User: The site on this target is mostly greasy: two helices show alanine, valine, leucine and methionine, with a leucine- and proline-bearing stretch beside them. A binder must cover that surface without wasting its own polar groups, yet also deal with a charged arginine at the edge and exposed backbone at a glycine. The target is an anti-sigma factor antagonist from Microbispora, possibly one domain of it.

Target sequence: MLALTPLGGDTTMPDQMDPTQRFAMSVRVQEDVVVASASGDLDYNHAAQFRERLTEARDALTPLALVLDLSAVTFCDSMGVGALAVLLNQSREHGVSLVLSALPTHLERVLTLTGLRPAFRVEPTVDDAVSAVRAHRSPPV

Starting nanobody: QVQLQESGGGLVQPGGSLRLSCAASGSISSFWSMGWYRQPPGKQREWVATILIFGITVYADSVKGRFAISRDNAKNTVYLQMNDLKPEDTAVYYCNANKGEEQSWGQGTQVTVSS

In silico complex, binder last:
Amino acid sequence: MLALTPLGGDTTMPDQMDPTQRFAMSVRVQEDVVVASASGDLDYNHAAQFRERLTEARDALTPLALVLDLSAVTFCDSMGVGALAVLLNQSREHGVSLVLSALPTHLERVLTLTGLRPAFRVEPTVDDAVSAVRAHRSPPV
Amino acid sequence: QVQLQESGGGLVQPGGSLRLSCAASGSISSFWSMGWYRQPPGKQREWVATILIFGITVYADSVKGRFAISRDNAKNTVYLQMNDLKPEDTAVYYCNANKGEEQSWGQGTQVTVSS
Repeated sequence: MLALTPLGGDTTMPDQMDPTQRFAMSVRVQEDVVVASASGDLDYNHAAQFRERLTEARDALTPLALVLDLSAVTFCDSMGVGALAVLLNQSREHGVSLVLSALPTHLERVLTLTGLRPAFRVEPTVDDAVSAVRAHRSPPV
Repeated sequence: QVQLQESGGGLVQPGGSLRLSCAASGSISSFWSMGWYRQPPGKQREWVATILIFGITVYADSVKGRFAISRDNAKNTVYLQMNDLKPEDTAVYYCNANKGEEQSWGQGTQVTVSS
């Protein structure tokens, strides 16, 4: 288990940059694909929010695919990996493709060490991922 | 450093079942993942299944629906229940554990599916 949050933290930063990564995500629709972008720490504190927002978007919009832009994710722990695994299992269960894009080297390493890398479909960019899922839809011949 | 020992392999007919066990020399409750890999004759090792912290499981497409990974933290053991076995499941099966950056592998157990 990860350690609990440190005691006595300073809620106001001085003029210097805060080295602690924060988490943000956004969701948009591009060509019938839900594209979600995440930045910062995909970790114990944020993994549940990440998973829940993506599940909600998928269920509400019923897209062709869910594409995750992970280019700005700077840290991922076992809970972050767990969130990705839950999303993968849900994608397989509901038939909505899940594609990771712009996978940072450190996240690719974590997925490799846990054995999950081969289970994920990965494309270099969001545009590549969107094009790939639309091509796979096998447009009428 | 955790040592892993697989057991439960053997010869089985197509359609049969086996249960593999992977016993760890220490606690597995804090591992990020444990998993099973297999190496078919003359082929490279391939991933089979992973169980993550808190019990989330993921399977390779070739075994999904037929294999089930589980763990028992009290016994420091991970299992692979293999059902509806096919000749293409013939391989040496390896247990793997990941604790942060530390990886551990077992020595393997042979599974042979043949008439």

Numbering runs sequentially along each chain, so it won't match standard antibody schemes. How does the starting design sit?

Expert: All the structures and outcomes here are computed by a prediction model; none has been tested in the laboratory. In the modelled complex, the binder's CDR2 does most of the work. Its Leu52, Ile56 and Val58 cover target Val81, Gly82, Val86 and Leu116, while the backbones of Thr57 and Tyr59 hydrogen-bond to target Asn89 and Arg92. Binder Asp61 forms a salt bridge with Arg92.

User: The first trial makes three edits: isoleucine in place of Thr50, isoleucine in place of Val58, and aspartate in place of Gly100. Thr50 hydrogen-bonds through its side chain to the backbone of target Thr114 and touches Leu116. Val58 also rests on Leu116, and Gly100 in CDR3 only grazes Leu113. What happens?

Expert: A large predicted loss, so the starting design remains the current lead. The model no longer settles on a docked arrangement, leaving no new contacts to read. Isoleucine cannot replace threonine's side-chain hydrogen bond, which may contribute, but the three edits can't be separated.

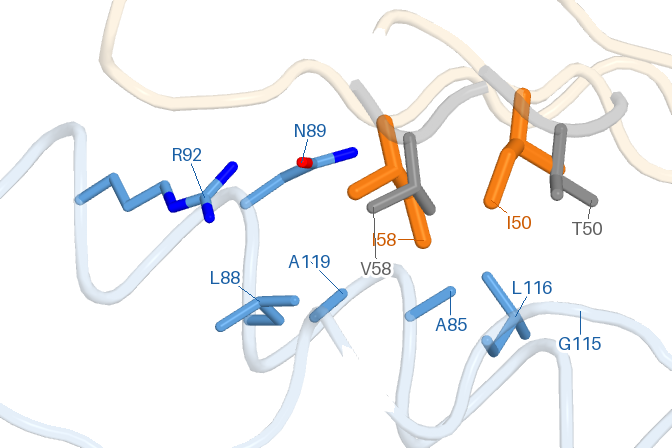
Thr50 to isoleucine and Val58 to isoleucine, with old side chains gray, new ones orange and target residues, including Leu116 and Ala119, blue. In every panel, a dashed line is a polar contact in that particular model; the discussion ignores those that don't recur across predictions.

User: Now, still on the starting design: alanine in place of Thr50, phenylalanine in place of Ile53, and leucine in place of Ile56. Ile53 just brushes target Ser78; Ile56 lies against Gly82 and Val86.

Expert: This trio scores below the current lead, which stays. Ala50 keeps only a light touch on Leu116, Phe53 settles on Ser78, and Leu56 reaches Ala85 and Val86. Elsewhere Ser33 gains a hydrogen bond to the Thr114 backbone, but Trp32 loses Asp77 and Val110. Losing the Thr50 hydroxyl is a plausible cost, though no single edit can be blamed.

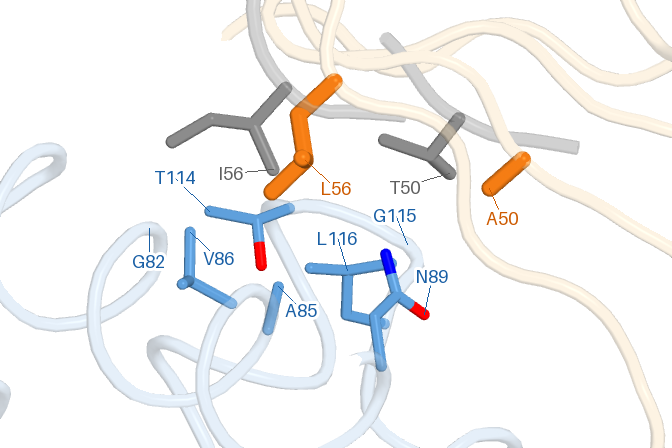
Thr50 to alanine and Ile56 to leucine, near target Ala85, Val86, Thr114 and Leu116.

User: Next, a single edit in CDR1: phenylalanine in place of Trp32, which lies over target Asp77, Ser78 and Val110.

Expert: No real change is predicted, and the lead is kept as it was, with Trp32. Phe32 holds those three contacts and adds Val81 and Thr114, while Leu52 lets go of Leu116. Both side chains are aromatic and largely hydrophobic, which probably explains why the swap is tolerated.

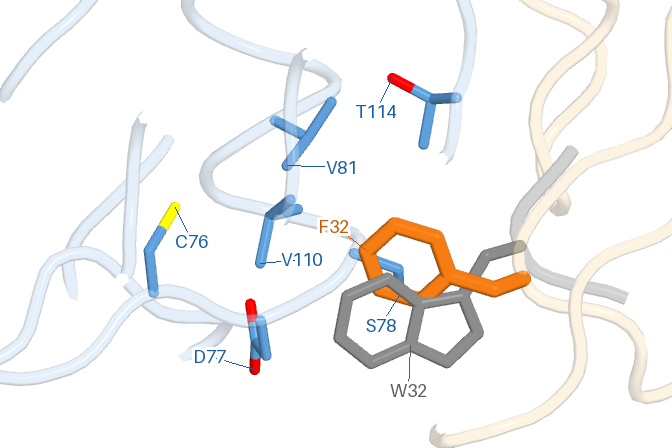
Trp32 to phenylalanine, beside target Asp77, Ser78, Val81, Val110 and Thr114.

User: Back to position 58, alone this time: glutamine in place of Val58, the residue resting on target Leu116.

Expert: The prediction falls far below the current lead, so valine stays. No dependable docking remains to inspect. A likely reason is that glutamine puts a polar amide where a hydrophobic side chain had met leucine.

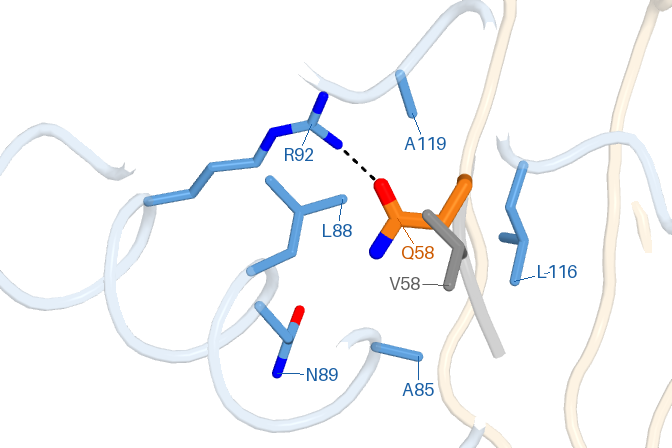
Val58 to glutamine, near target Leu88, Arg92, Leu116 and Ala119.

User: The next trial combines arginine in place of Ile53, aspartate in place of Phe54, and glutamate in place of Gln103. Ile53 grazes target Ser78, Phe54 sits on Met79, and Gln103 in CDR3 rests on Leu113.

Expert: A predicted gain, and all three edits carry forward into a new current lead. Yet the contacts hardly improve: Arg53 still only grazes Ser78, Asp54 lightly meets Met79 and Gly82, and Glu103 stays on Leu113. The contacts don't explain the gain, and the trial doesn't show which edit matters.

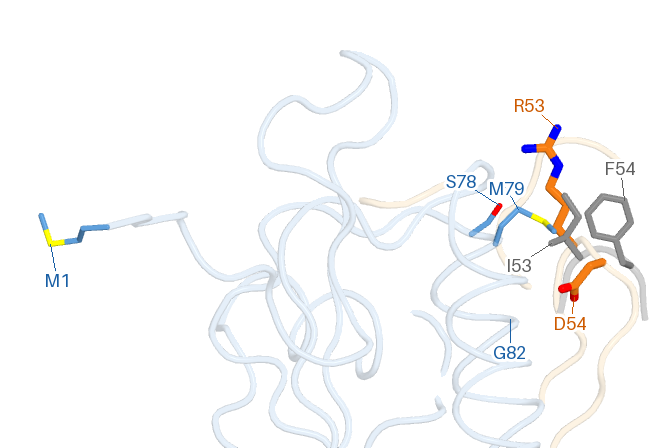
Ile53 to arginine and Phe54 to aspartate, near target Ser78, Met79 and Gly82.

User: On that new lead, consider proline in place of Val58, which still rests on target Leu116. Proline is also nonpolar.

Expert: It still brings a large predicted loss, and Val58 is retained. The model finds no reliable docking. Proline is rigid and lacks a backbone N–H, so being nonpolar may not be enough here.

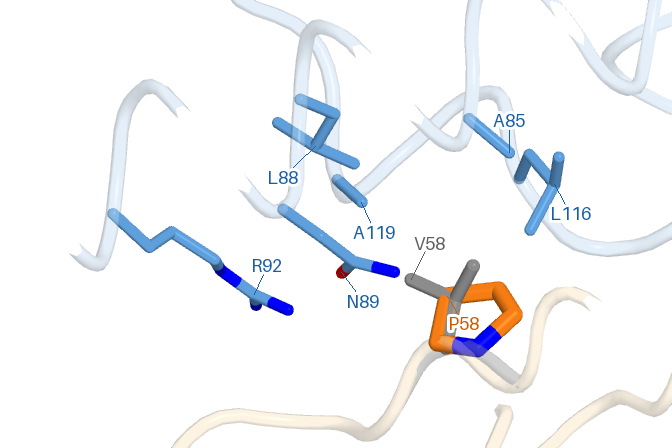
Val58 to proline, laid onto the earlier design's pose, near target Leu88, Leu116 and Ala119.

User: What if two of the carried edits are undone: isoleucine in place of Arg53 and phenylalanine in place of Asp54? Arginine in place of Lys99 comes along. Arg53 and Asp54 have only light contacts, with target Ser78 and with Met79 and Gly82; Lys99 has no steady one.

Expert: This variant scores below the current lead, so Arg53, Asp54 and Lys99 remain. Phe54 regains its fuller contact with Met79, Ile53 still just grazes Ser78, and Arg99 finds no steady partner. More hydrophobic contact at 54 does not bring a better prediction. Polar side chains may suit this edge better, but the Lys99 edit clouds that reading.

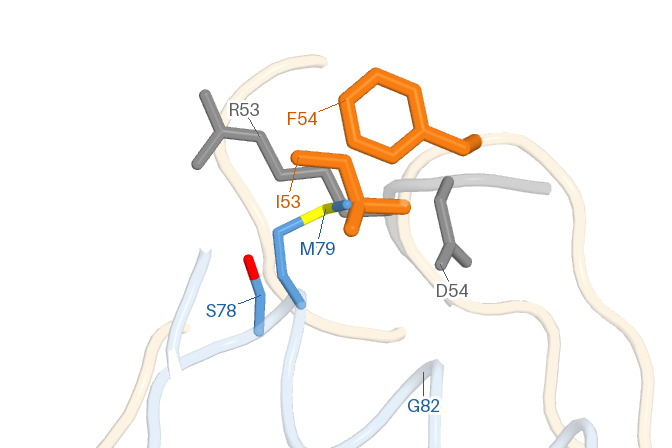
Arg53 to isoleucine and Asp54 to phenylalanine, near target Ser78, Met79 and Gly82.

User: Then a charge in the middle of CDR2: arginine in place of Leu52, which touches target Val81 and Leu116.

Expert: The predicted loss is large, and leucine stays. The docked arrangement is no longer trustworthy. Placing a positive charge against valine and leucine, with no acid noted nearby to pair with it, is the probable problem.

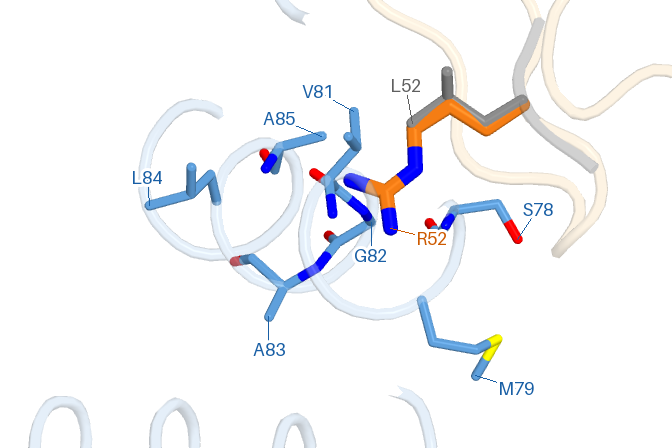
Leu52 to arginine, laid onto the earlier design's pose, near target Val81, Gly82 and Ala85.

User: Position 58 once more: tyrosine in place of Val58, again starting from its contact with target Leu116.

Expert: Another steep drop below the current lead; Val58 holds its place. Again there is no pose to rely on. Tyrosine is much bulkier than valine, so there may be too little room for it.

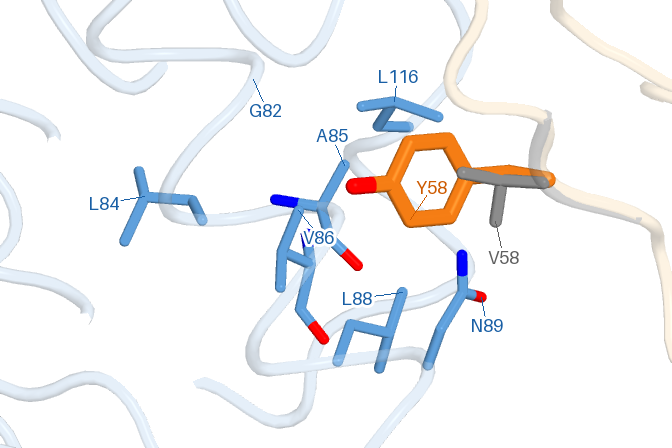
Val58 to tyrosine, laid onto the earlier design's pose, near target Ala85, Leu88 and Leu116.

User: And serine in place of Trp32, whose ring covers target Asp77, Ser78 and Val110?

Expert: A large predicted loss, so tryptophan stays for now. Ser32 makes no steady contact with the target. It is small and polar, and most likely cannot replace the aromatic surface.

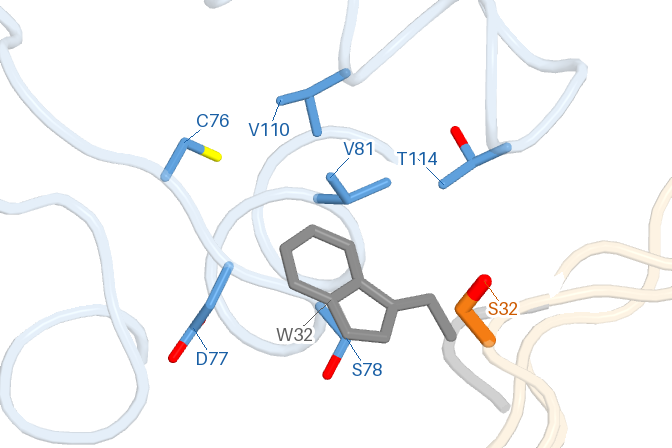
Trp32 to serine, beside target Asp77, Ser78, Val81 and Val110.

User: Moving to CDR3: leucine in place of Asn98. The asparagine touches target Leu113 and its side chain hydrogen-bonds to that residue's backbone.

Expert: This one scores above the current lead and replaces it, so Leu98 carries forward. Leu98 lies against Leu113 and Thr114, and Glu101 now reaches Leu113. The cost is two hydrogen bonds: Asn98's own, and the one from Trp47 to the Gly115 backbone. Matching a hydrophobic side chain to Leu113 seems to outweigh them.

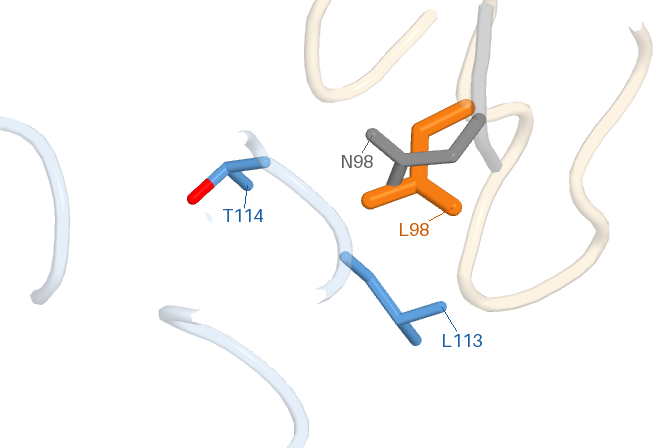
Asn98 to leucine, near target Leu113 and Thr114.

User: With Leu98 in place, phenylalanine is tried again in place of Trp32, which still covers target Asp77, Ser78 and Val110.

Expert: Here it gives a predicted gain, and Phe32 joins the current lead. As before, it adds Val81 and Thr114 to the tryptophan's contacts. However, Leu52 and Leu98 both lose Thr114, and Glu101 loses Leu113. The same edit was neutral on the starting design, so its value seems to depend on its surroundings; the contacts don't show why.

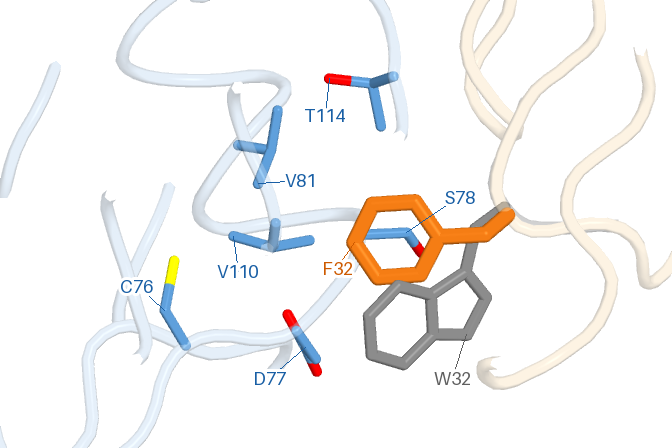
Trp32 to phenylalanine in the later design, beside target Asp77, Ser78, Val81, Val110 and Thr114.

User: Three edits now: aspartate in place of Thr57, phenylalanine in place of Leu98, and glutamine in place of Glu101. Thr57's backbone hydrogen-bonds to target Asn89, Leu98 rests on Leu113, and Glu101 grazes Arg109.

Expert: The combination falls far below the current lead and is dropped. No docking can be trusted. Glutamine gives up a negative charge near Arg109, and phenylalanine is bulkier than leucine, but the trial cannot say which edit does the damage.

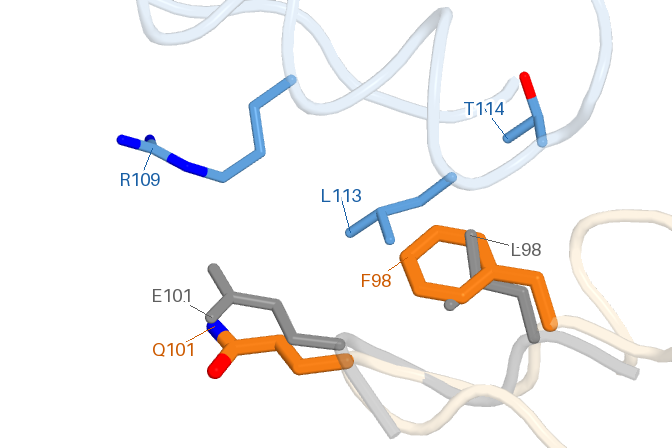
Leu98 to phenylalanine and Glu101 to glutamine, near target Arg109, Leu113 and Thr114.

User: What about phenylalanine in place of Tyr59, whose backbone hydrogen-bonds to target Arg92?

Expert: The prediction is essentially level, and the lead keeps Tyr59. Phe59 makes the same backbone hydrogen bond. Since the side chain isn't what makes this contact, losing its hydroxyl plausibly matters little.

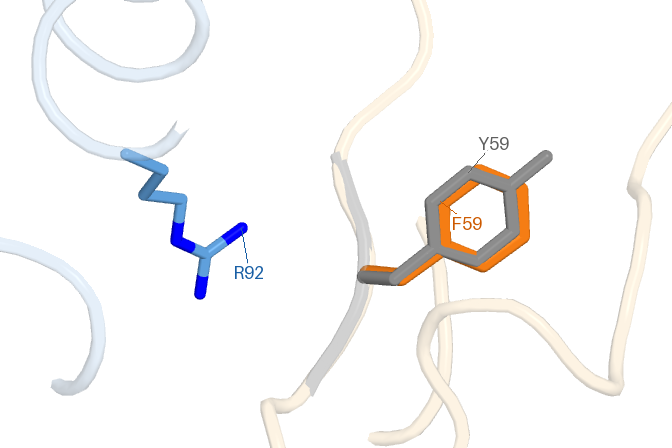
Tyr59 to phenylalanine, beside target Arg92.

User: Next, arginine in place of Ile56, which lies against target Ala85 and Val86.

Expert: A large predicted loss; isoleucine stays. Arg56 still touches Val86 but loses Ala85 and comes near target Arg51. Two positive charges repel, and a charged group suits this nonpolar patch poorly.

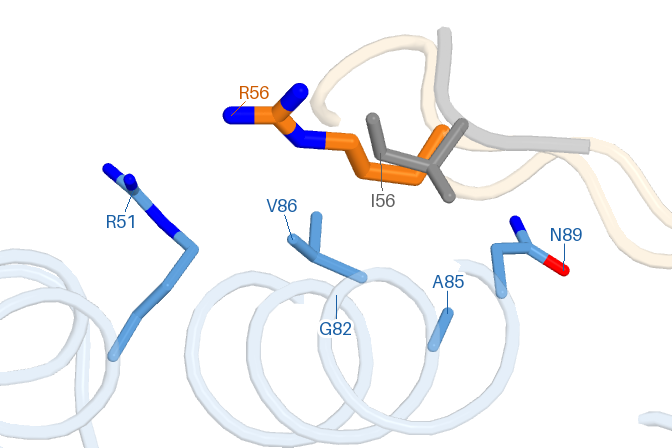
Ile56 to arginine, near target Arg51, Ala85, Val86 and Asn89.

User: And arginine in place of Tyr59, again with the backbone bond to target Arg92 in view?

Expert: Again there is no meaningful shift, and Tyr59 is kept. Arg59 preserves the backbone hydrogen bond, which may be why even a charged side chain is tolerated.

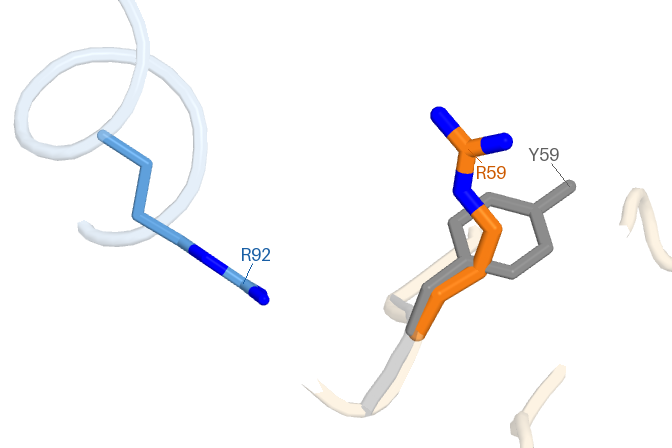
Tyr59 to arginine, beside target Arg92.

User: Which design comes out on top, and what does it say about this target?

Expert: The best is the lead set when Phe32 joined Leu98, Arg53, Asp54 and Glu103. It is predicted to be far better than the starting design, with a confidently modelled interface.

Final design: QVQLQESGGGLVQPGGSLRLSCAASGSISSFFSMGWYRQPPGKQREWVATILRDGITVYADSVKGRFAISRDNAKNTVYLQMNDLKPEDTAVYYCNALKGEEESWGQGTQVTVSS

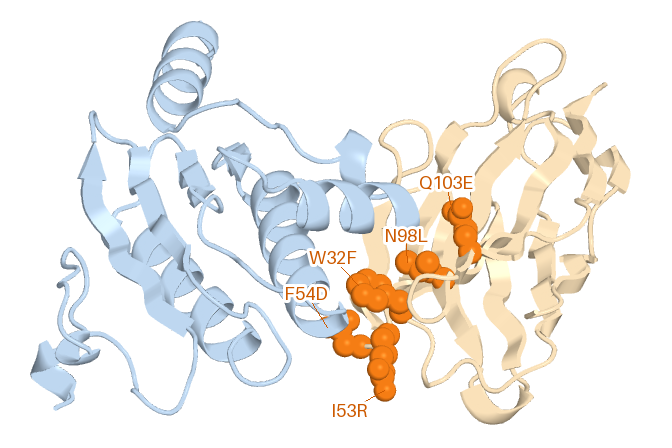
The whole final complex, target pale blue and binder pale orange, with side chains that differ from the start as orange spheres.

The predictions favor a hydrophobic core with tightly chosen shapes. Position 58 wants valine: glutamine, proline and tyrosine each fail alone, and isoleucine fails in company. Leucine at 52 and isoleucine at 56 should stay nonpolar, since arginine does badly at either. Position 32 needs an aromatic ring, with phenylalanine at least as good as tryptophan and serine poor. At 98, leucine suits target Leu113 better than asparagine; phenylalanine there was tested only in a failed combination.

Polar groups help where they have a partner. Thr50 is worth keeping for its bond to the Thr114 backbone, though both replacements came with other edits. Asp61 pairs with target Arg92. Arginine at 53 and aspartate at 54 look favorable at the edge, but they were never tested separately. Position 59 is free to vary among the side chains tried, because its backbone makes the contact. Above all, avoid putting charge into the greasy center, especially positive charge near target Arg51, and don't assume that more contact means a better prediction.